The starting design is a nanobody modelled against 4a-hydroxytetrahydrobiopterin dehydratase from Candidatus Amesbacteria, with all three CDR loops touching the target.

Target sequence: MVDDWKPEKGKLVRELILEDFDAAVKLVNRIAVIAGELDHHPDIRIYDYKKLRIELYSHKEKRVTEKDWELAQRIEELLQFNGGQVKA

Starting design: QVQLQESGGGLVQPGGSLRLSCAASGSDFRILFTGWYRQVPGKERELVATIFHGGDTFFADSARGRFTISRGNAKNTVYLQMNNLKPEDTAVYYCWSVPLGSKVGHTWGQGTQVTVSS

Computed backbone of the complex, before any changes:
């Protein structure tokens, strides 16, 4: 599993390695539902077969905004959805 | 649930410094982000600084170079060190966090007043 969210060039970035391409596409589709609910959309790239890069940034405001932080939270909760919570 | 308690606000002269503290308690959840917003009456709140779970930091342009944000390794506390304060920094400063697994999204503290006055 790739590390947590991190800042990169003024954006919020999350990188993942999934089981296969189909898993990556399925995850993108679930993220799309969240983005639609928030009316706020990430930049998403599937590459190298099963790698997924998510970038959050508010292009209209030209900065990271409250909507980006909220979207990051919702995406991360999706990633950790499978029952019991792991405490740090 | 995560509960946040700010401290360290007050009255300071221009050019002075203040250190704000945000203590998190009651957490059963991993915290993704912790940081500070500020709000001047009649204006929308603005981000000041954020510290990520992994320790990286993010600053608004207005804070870069004058403020730093850090975490106590053995403590549930995040600090905002504010140097070379200006009257324009006068605002209510809110600690906020983004926990994992919370249904309410962001968690906010009660706010602490910072007043920079000559």
């Amino acid at each position: 599993m790739v590390d947590d969210w991190k800042p990169e060039k003024g954006k919020l970035v999350r990188e993942l390695i999934l089981e296969d391409f189909d898993a990556a596409v399925k995850l993108v589709n679930r993220i799309a539902v969240i983005a639609g609910e928030l009316d706020h959309h990430p930049d998403i790239r599937i590459y190298d077969y099963k790698k997924l890069r998510i970038e959050l940034y508010s292009h209209k405001e030209k900065r990271v905004t409250e909507k980006d932080w909220e979207l990051a939270q919702r995406i991360e909760e999706l990633l950790q959805f499978n029952g019991g919570q792991v405490k740090a | 649930q995560v509960q946040l308690q700010e401290s360290g606000g007050g009255l300071v002269q221009p050019g002075g410094s203040l250190r704000l503290s945000c203590a998190a308690s009651g957490s059963d959840f991993r915290i993704l982000f912790t940081g500070w917003y500020r709000q001047v009456p009649g204006k929308e709140r603005e981000l000041v600084a954020t510290i990520f779970h992994g320790g990286d930091t993010f600053f608004a342009d207005s804070a870069r170079g004058r403020f730093t944000i850090s975490r106590g390794n053995a403590k549930n506390t995040v600090y905002l060190q504010m140097n070379n304060l200006k009257p324009e920094d006068t605002a209510v400063y809110y600690c906020w966090s983004v926990p994992l697994g919370s249904k309410v999204g962001h968690t906010w503290g009660q706010g602490t007043q910072v007043t920079v006055s000559s």

Numbering runs sequentially along each chain and follows no antibody scheme. The binder's Phe33, Leu47, Thr50, Phe52, Phe58 and Trp96 gather around Trp69, which lies on a target helix. CDR3 follows that helix past Gln73 and Glu76, while CDR1 and CDR2 reach the target's N-terminal stretch from Asp4 to Pro7. All structures and binding outcomes described here come from computation, not measurement.

The first candidate combines R30F and L100H. Arg30 in CDR1 forms salt bridges with the target's Asp4 and Glu76 and touches Ala88, while Leu100 in CDR3 rests against Glu76. Predicted affinity decreases, and the binder cannot be placed reliably. Losing a positive charge beside two carboxylates is a plausible cause, although either substitution could contribute.

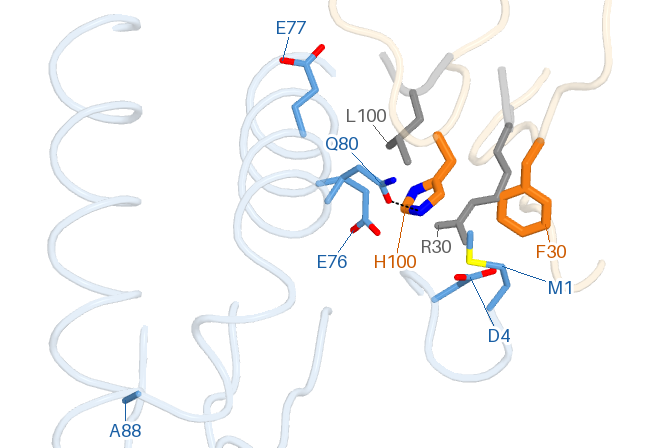
R30F and L100H near target Asp4, Glu76 and Ala88, with old side chains in gray, new ones in orange and target residues in blue. Only one of the repeated predictions is pictured each time, with dashes for its possible hydrogen bonds; the text counts only contacts that most of the models share.

F58H and G105S alter a CDR2 ring that touches the target's Gly10, Val64 and Trp69, and a CDR3 glycine whose backbone hydrogen-bonds to Gln73. Computed binding goes down sharply, leaving no dependable model of the complex. Histidine may be too polar for this patch, or serine may disturb a loop shape that glycine permits.

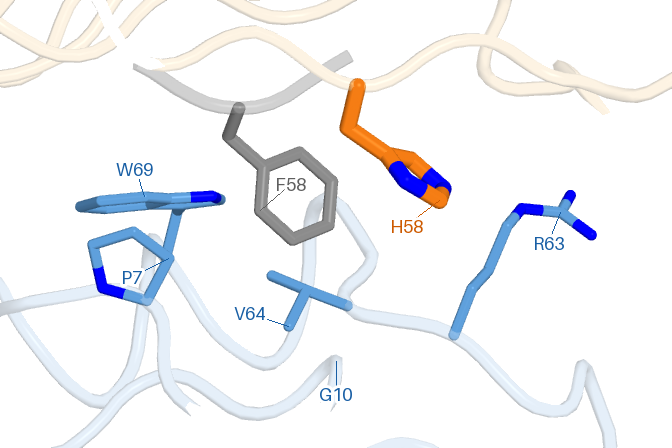
F58H beside target Gly10, Val64 and Trp69.

Two CDR2 substitutions follow, F52Y and D56M. Phe52 sits among the target's Trp5, Lys6, Pro7, Leu12 and Trp69, and Asp56 touches Pro7. The candidate scores far below the starting design, and its placement is uncertain. An added hydroxyl could be hard to accommodate among these largely nonpolar neighbours, but the loss of aspartate may matter as much.

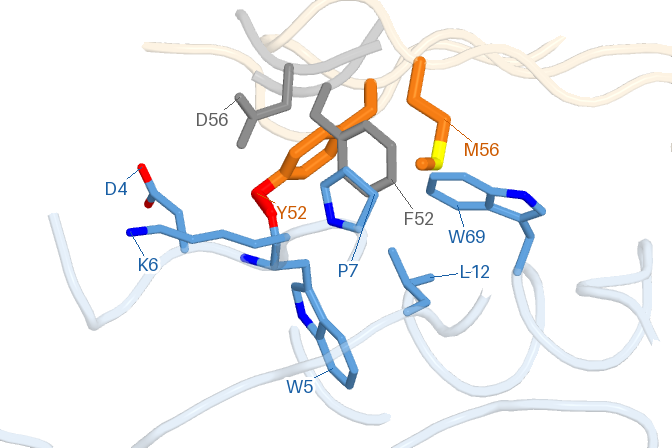
F52Y and D56M with target Trp5, Pro7, Leu12 and Trp69.

F33R changes only the CDR1 phenylalanine that lies against the target's Trp5, Trp69 and Ala72. This is expected to be a much weaker binder. No trustworthy pose emerges, but the likely difficulty is that a flexible, charged side chain replaces a ring suited to a hydrophobic hollow.

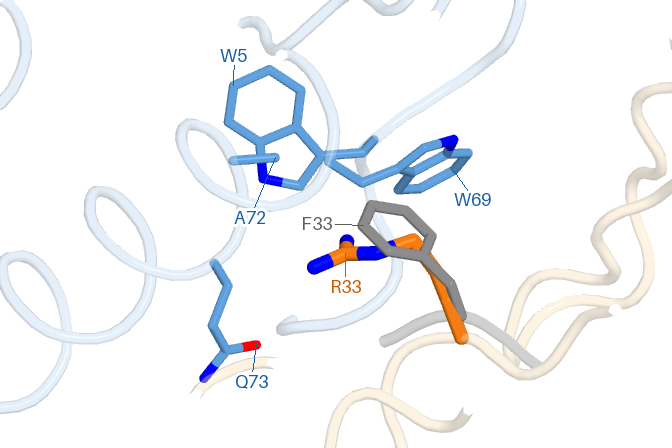
F33R among target Trp5, Trp69 and Ala72.

F52Q is paired with L100H, replacing the ring between the target's N-terminal stretch and Trp69 along with the leucine on Glu76. Predicted affinity decreases greatly, and the new contacts cannot be assigned. Glutamine probably cannot supply the ring's broad nonpolar surface, though its effect is not isolated.

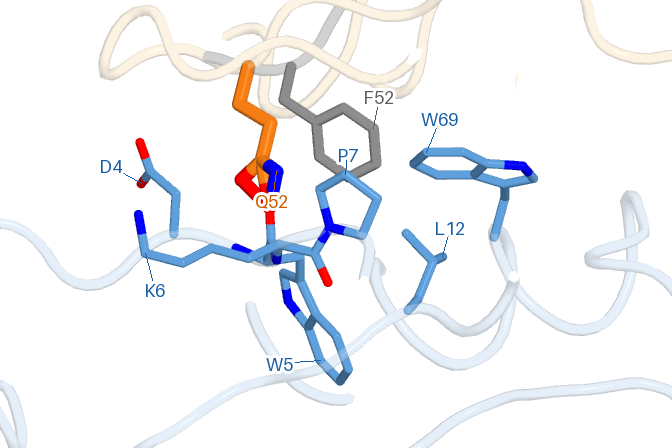
F52Q near target Trp5, Pro7, Leu12 and Trp69.

R30Y and L100Q return to the arginine that bridges the target's Asp4 and Glu76 and to the leucine on Glu76. The pair is predicted to diminish binding and yields no reliable arrangement. As in the first candidate, a cation and an aliphatic contact are removed together, so either loss could be responsible.

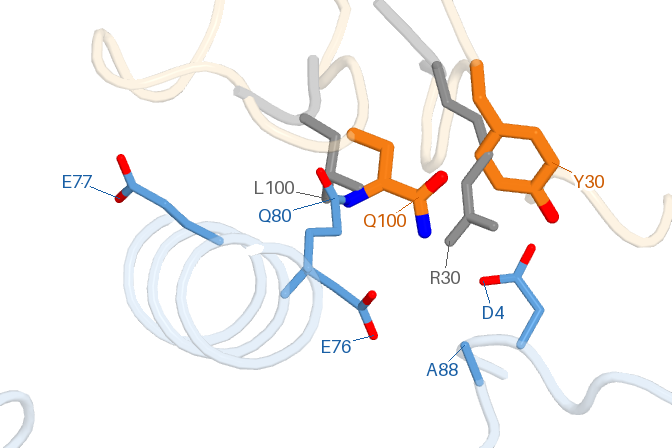
R30Y and L100Q with target Asp4, Glu76, Glu77 and Gln80.

In R30T with P99A, the same salt-bridging arginine changes alongside a CDR3 proline that only grazes the target's Gln73 and Glu77. Computed binding falls steeply, and the binding mode is unresolved. Threonine lacks arginine's charge and reach, and alanine may loosen a loop that proline restrains.

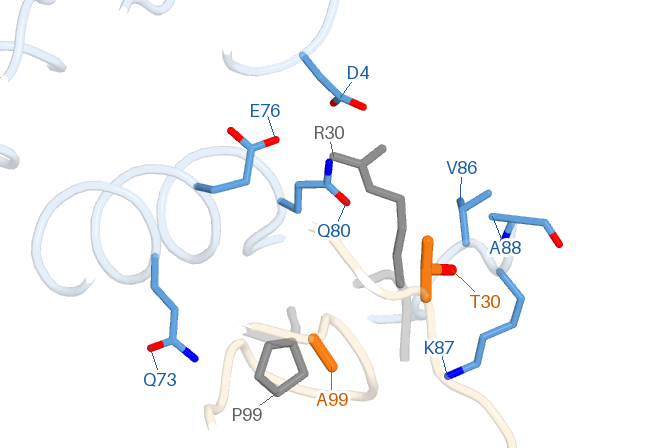
R30T and P99A, laid onto the earlier design's pose, near target Asp4, Gln73 and Glu76.

V98F and G101E both lie in CDR3, where Val98 leans on the target's Gln73 and Gly101 just reaches Glu77. The candidate scores below the starting design, without a convincing pose. A bulky ring might crowd the helix, and the new glutamate might be repelled by Glu77.

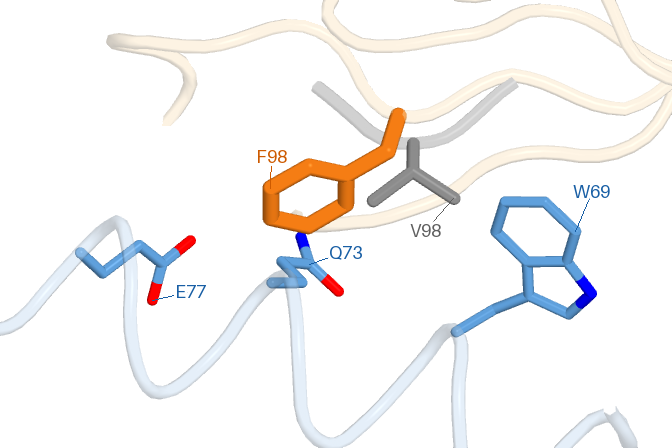
V98F, superimposed on the earlier design's pose, beside target Trp69, Gln73 and Glu77.

F33D with G101H replaces the ring on the target's Trp5, Trp69 and Ala72, together with the glycine near Glu77. The result is expected to bind far more weakly, and its geometry is uncertain. Histidine's part is unknown, but aspartate, like arginine before it, would plausibly be costly to bury at position 33.

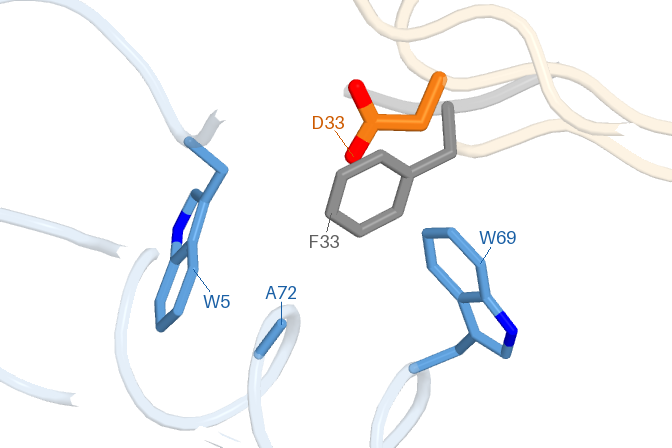
F33D, placed on the earlier design's pose, with target Trp5, Trp69 and Ala72.

V98D alone alters the valine that touches the target's Gln73. Predicted affinity drops greatly, with no secure placement of the binder. A carboxylate is probably a poor replacement for a small nonpolar group against a helix that already carries Glu70 and Glu77.

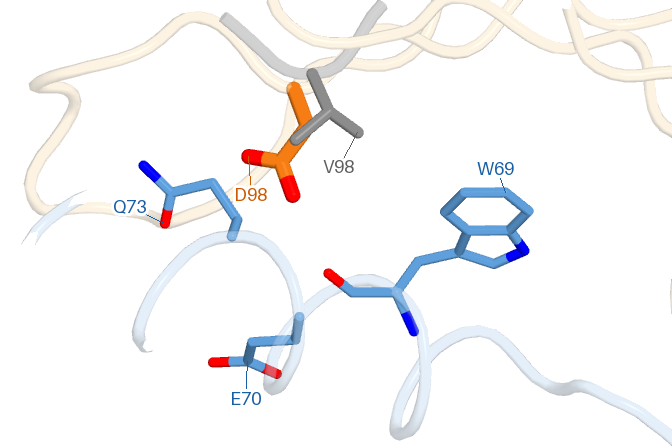
V98D near target Trp69, Glu70 and Gln73.

Still on the starting design, F58M is combined with S102I. Phe58 contacts the target's Gly10, Val64 and Trp69, whereas Ser102 only brushes Glu77. Computed binding goes up, and both substitutions are carried forward in the best design so far. Met58 keeps the ring's partners and adds Pro7, perhaps because a flexible nonpolar chain adapts well to this surface. Ile102 remains marginal, but the binder's Leu100 now meets Glu77 and its His106 meets Glu66 and Trp69, so an adjustment of CDR3 may also contribute.

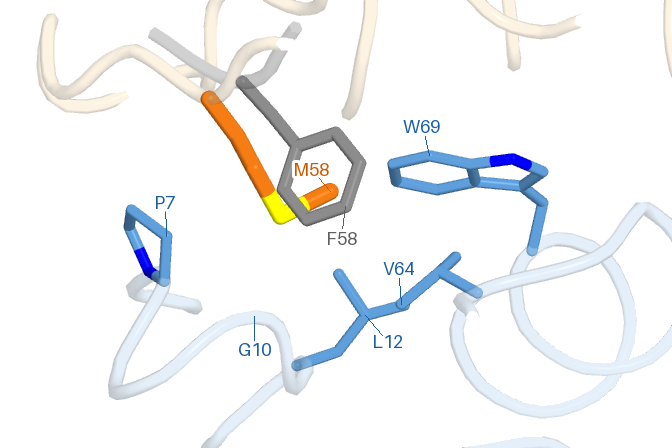
F58M among target Pro7, Gly10, Val64 and Trp69.

H53R changes a CDR2 histidine that touches and hydrogen-bonds to the target's Asp4. It is predicted to boost binding and is retained. Arg53 forms salt bridges with both Asp4 and Glu76, although the binder's Leu100 loses a contact with Gln80. Arginine's length and positive charge appear to let it join acidic residues from two separate parts of the target.

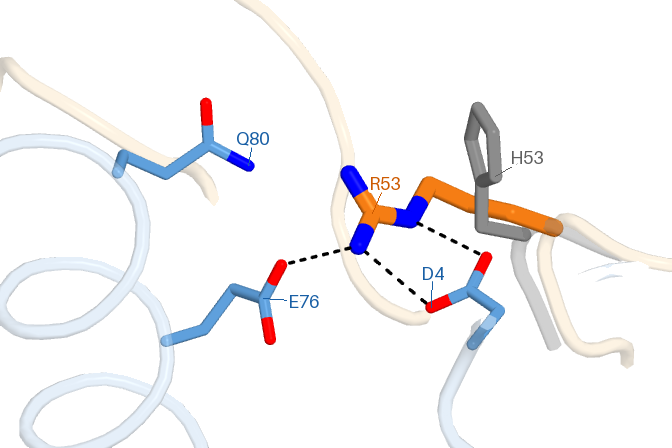
H53R with target Asp4, Glu76 and Gln80.

W96F and L100N affect the CDR3 tryptophan on the target's Trp69 and the leucine on Glu76 and Glu77. This candidate scores below the best design so far. Phe96 still meets Trp69, while Asn100 exchanges the leucine's contacts for a hydrogen bond to Gln80. Among other shifts, the binder's Met58 leaves Val64 and Trp69. The new polar bond apparently does not repay the lost packing.

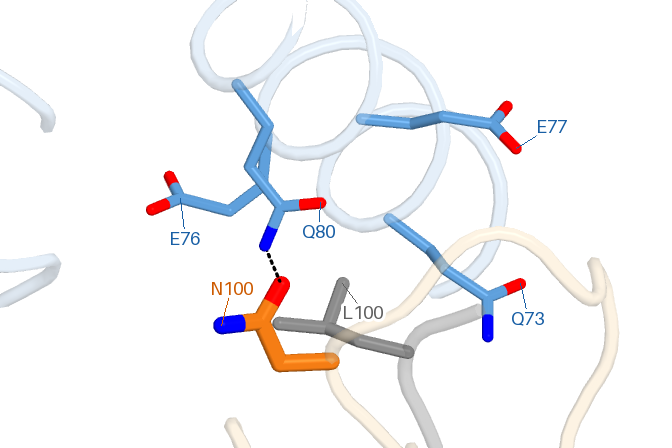
L100N beside target Glu76, Glu77 and Gln80.

D56M now appears alone, at the aspartate that touches the target's Pro7. Predicted affinity decreases sharply. Met56 reaches Trp5 and Lys6 as well as Pro7, but the binder's Met58 loses Gly10 and its Lys103 loses a backbone hydrogen bond to Gln73. These contacts do not readily explain so large a fall. The result also means that F52Y, earlier paired with D56M, cannot be judged separately.

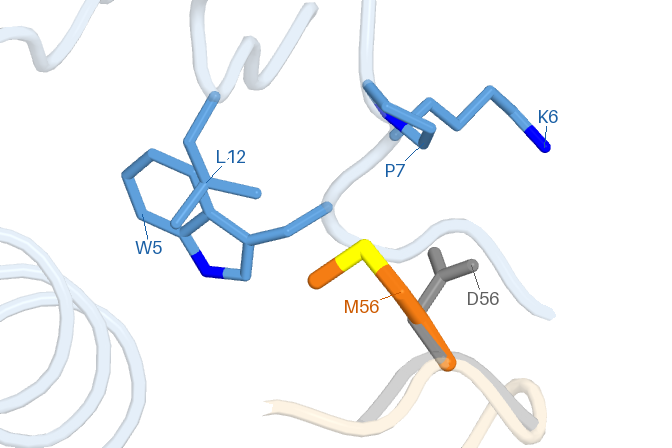
D56M near target Trp5, Lys6 and Pro7, with the old binder laid onto the new pose.

T57I and H106V change a CDR2 threonine at the edge of the target's Pro7 and a CDR3 histidine resting on Glu66. The candidate is expected to be a stronger binder and becomes the best design so far. Both new residues keep those same contacts, so the gain may be indirect. The binder's framework Glu44 forms a salt bridge with Arg63, its Phe52 regains contact with Trp69, and its Gly54 backbone bonds to Asp4, while CDR3 gives up backbone bonds from Gly101, Lys103 and Gly105. Neither substitution can be credited alone.

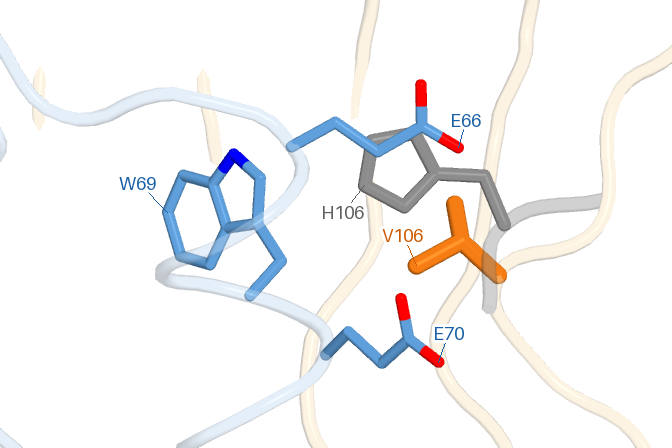
H106V with target Glu66, Trp69 and Glu70.

F33L puts an aliphatic side chain in place of the ring on the target's Trp5, Trp69 and Ala72. Computed binding goes down greatly. Leu33 retains only Trp69, and the salt bridge from binder Glu44 to target Arg63 is among the contacts lost elsewhere. Hydrophobicity alone seems insufficient, since leucine lacks the broad, flat surface that spans this hollow.

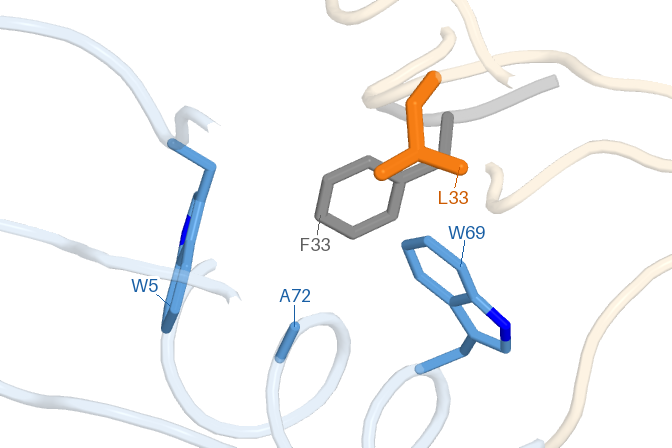
F33L among target Trp5, Trp69 and Ala72.

F52M and G54K replace the ring contacting the target's Trp5, Lys6, Pro7, Leu12 and Trp69, and the glycine bonded to Asp4. The pair scores far below the best design so far. Lys54 preserves the backbone bond and lies against Asp4, but Met52 holds only Pro7 and Leu12. Losing both tryptophan contacts is the likelier cause, although removing glycine could also strain the loop.

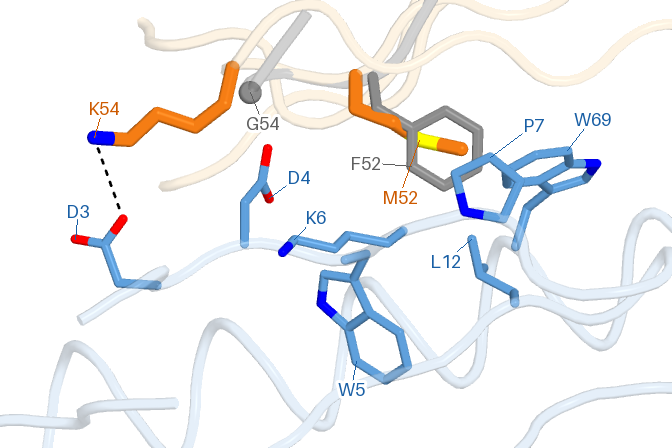
F52M and G54K near target Asp4, Trp5, Pro7, Leu12 and Trp69.

F33L recurs with D56E, changing the ring on the target's two tryptophans and Ala72 as well as the aspartate on Pro7. Together they are predicted to diminish binding greatly. Leu33 again touches only Trp69, while Glu56 reaches Lys6 and Pro7. Since F33L alone produces a large loss, the result shows only that glutamate does not rescue it.

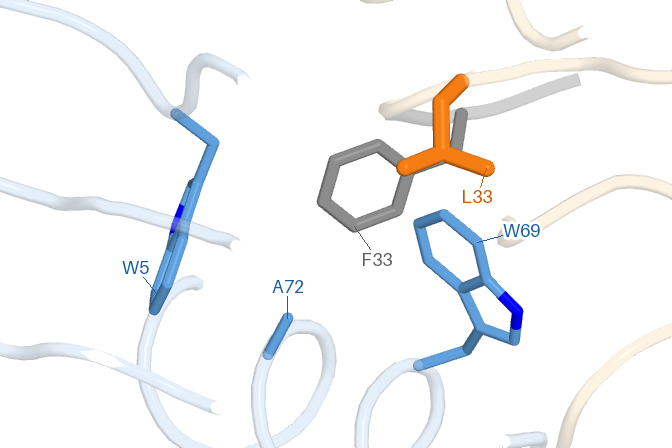
F33L beside target Trp5, Trp69 and Ala72.

R53H and V106H restore two original histidines. Arg53 bridges the target's Asp4 and Glu76, despite lying near the like-charged Arg14, and Val106 touches Glu66. Predicted affinity decreases. His53 hydrogen-bonds to Asp4 but no longer reaches Glu76, His106 still touches Glu66, and the binder's Glu44 loses its bridge to Arg63. This agrees with the earlier gain from H53R alone, although position 106 may share in the effect.

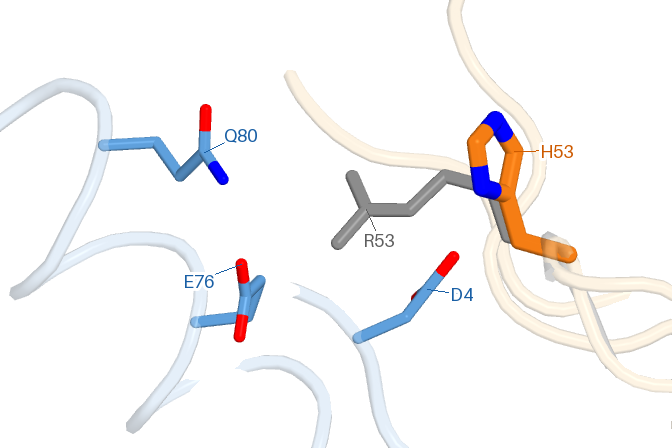
R53H with target Asp4, Glu76 and Gln80.

The best design overall carries H53R, T57I, F58M, S102I and H106V. It is expected to be a much stronger binder than the starting design, and its interface is modelled with confidence.

Final design: QVQLQESGGGLVQPGGSLRLSCAASGSDFRILFTGWYRQVPGKERELVATIFRGGDIMFADSARGRFTISRGNAKNTVYLQMNNLKPEDTAVYYCWSVPLGIKVGVTWGQGTQVTVSS

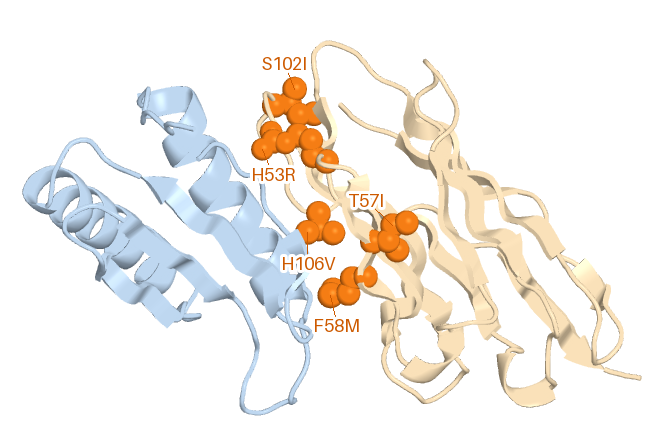
The whole final complex, with the target in pale blue, the binder in pale orange and side chains that differ from the start as orange spheres.

For this target, the predictions favor an aromatic core around Trp5 and Trp69. The binder's Phe33 is the clearest requirement, since both arginine and leucine cause large computed losses on their own. Phe52 also spans the two tryptophans and appears worth preserving, though it is only ever changed alongside another residue. Trp96, Thr50 and a hydrogen bond from Tyr37 complete the binder's hold on Trp69, and nonpolar methionine is well accommodated at position 58, beside the target's Pro7 and Gly10.

Around that core, the predictions favor arginine at binder position 53 to pair with the target's Asp4 and Glu76, and aspartate over methionine at 56. Along the target helix, the preferred design uses aliphatic side chains, with Val98 on Gln73, Leu100 on Glu76 and Glu77, and Val106 on Glu66. Ile57 and Ile102 hardly meet the target, and their individual value is unknown. Arg30 is absent from the main final contacts, but every candidate that replaces it scores lower, always with a second substitution present. The changes to avoid are charge or reduced ring surface in the aromatic core and a carboxylate at position 98, against the acidic helix.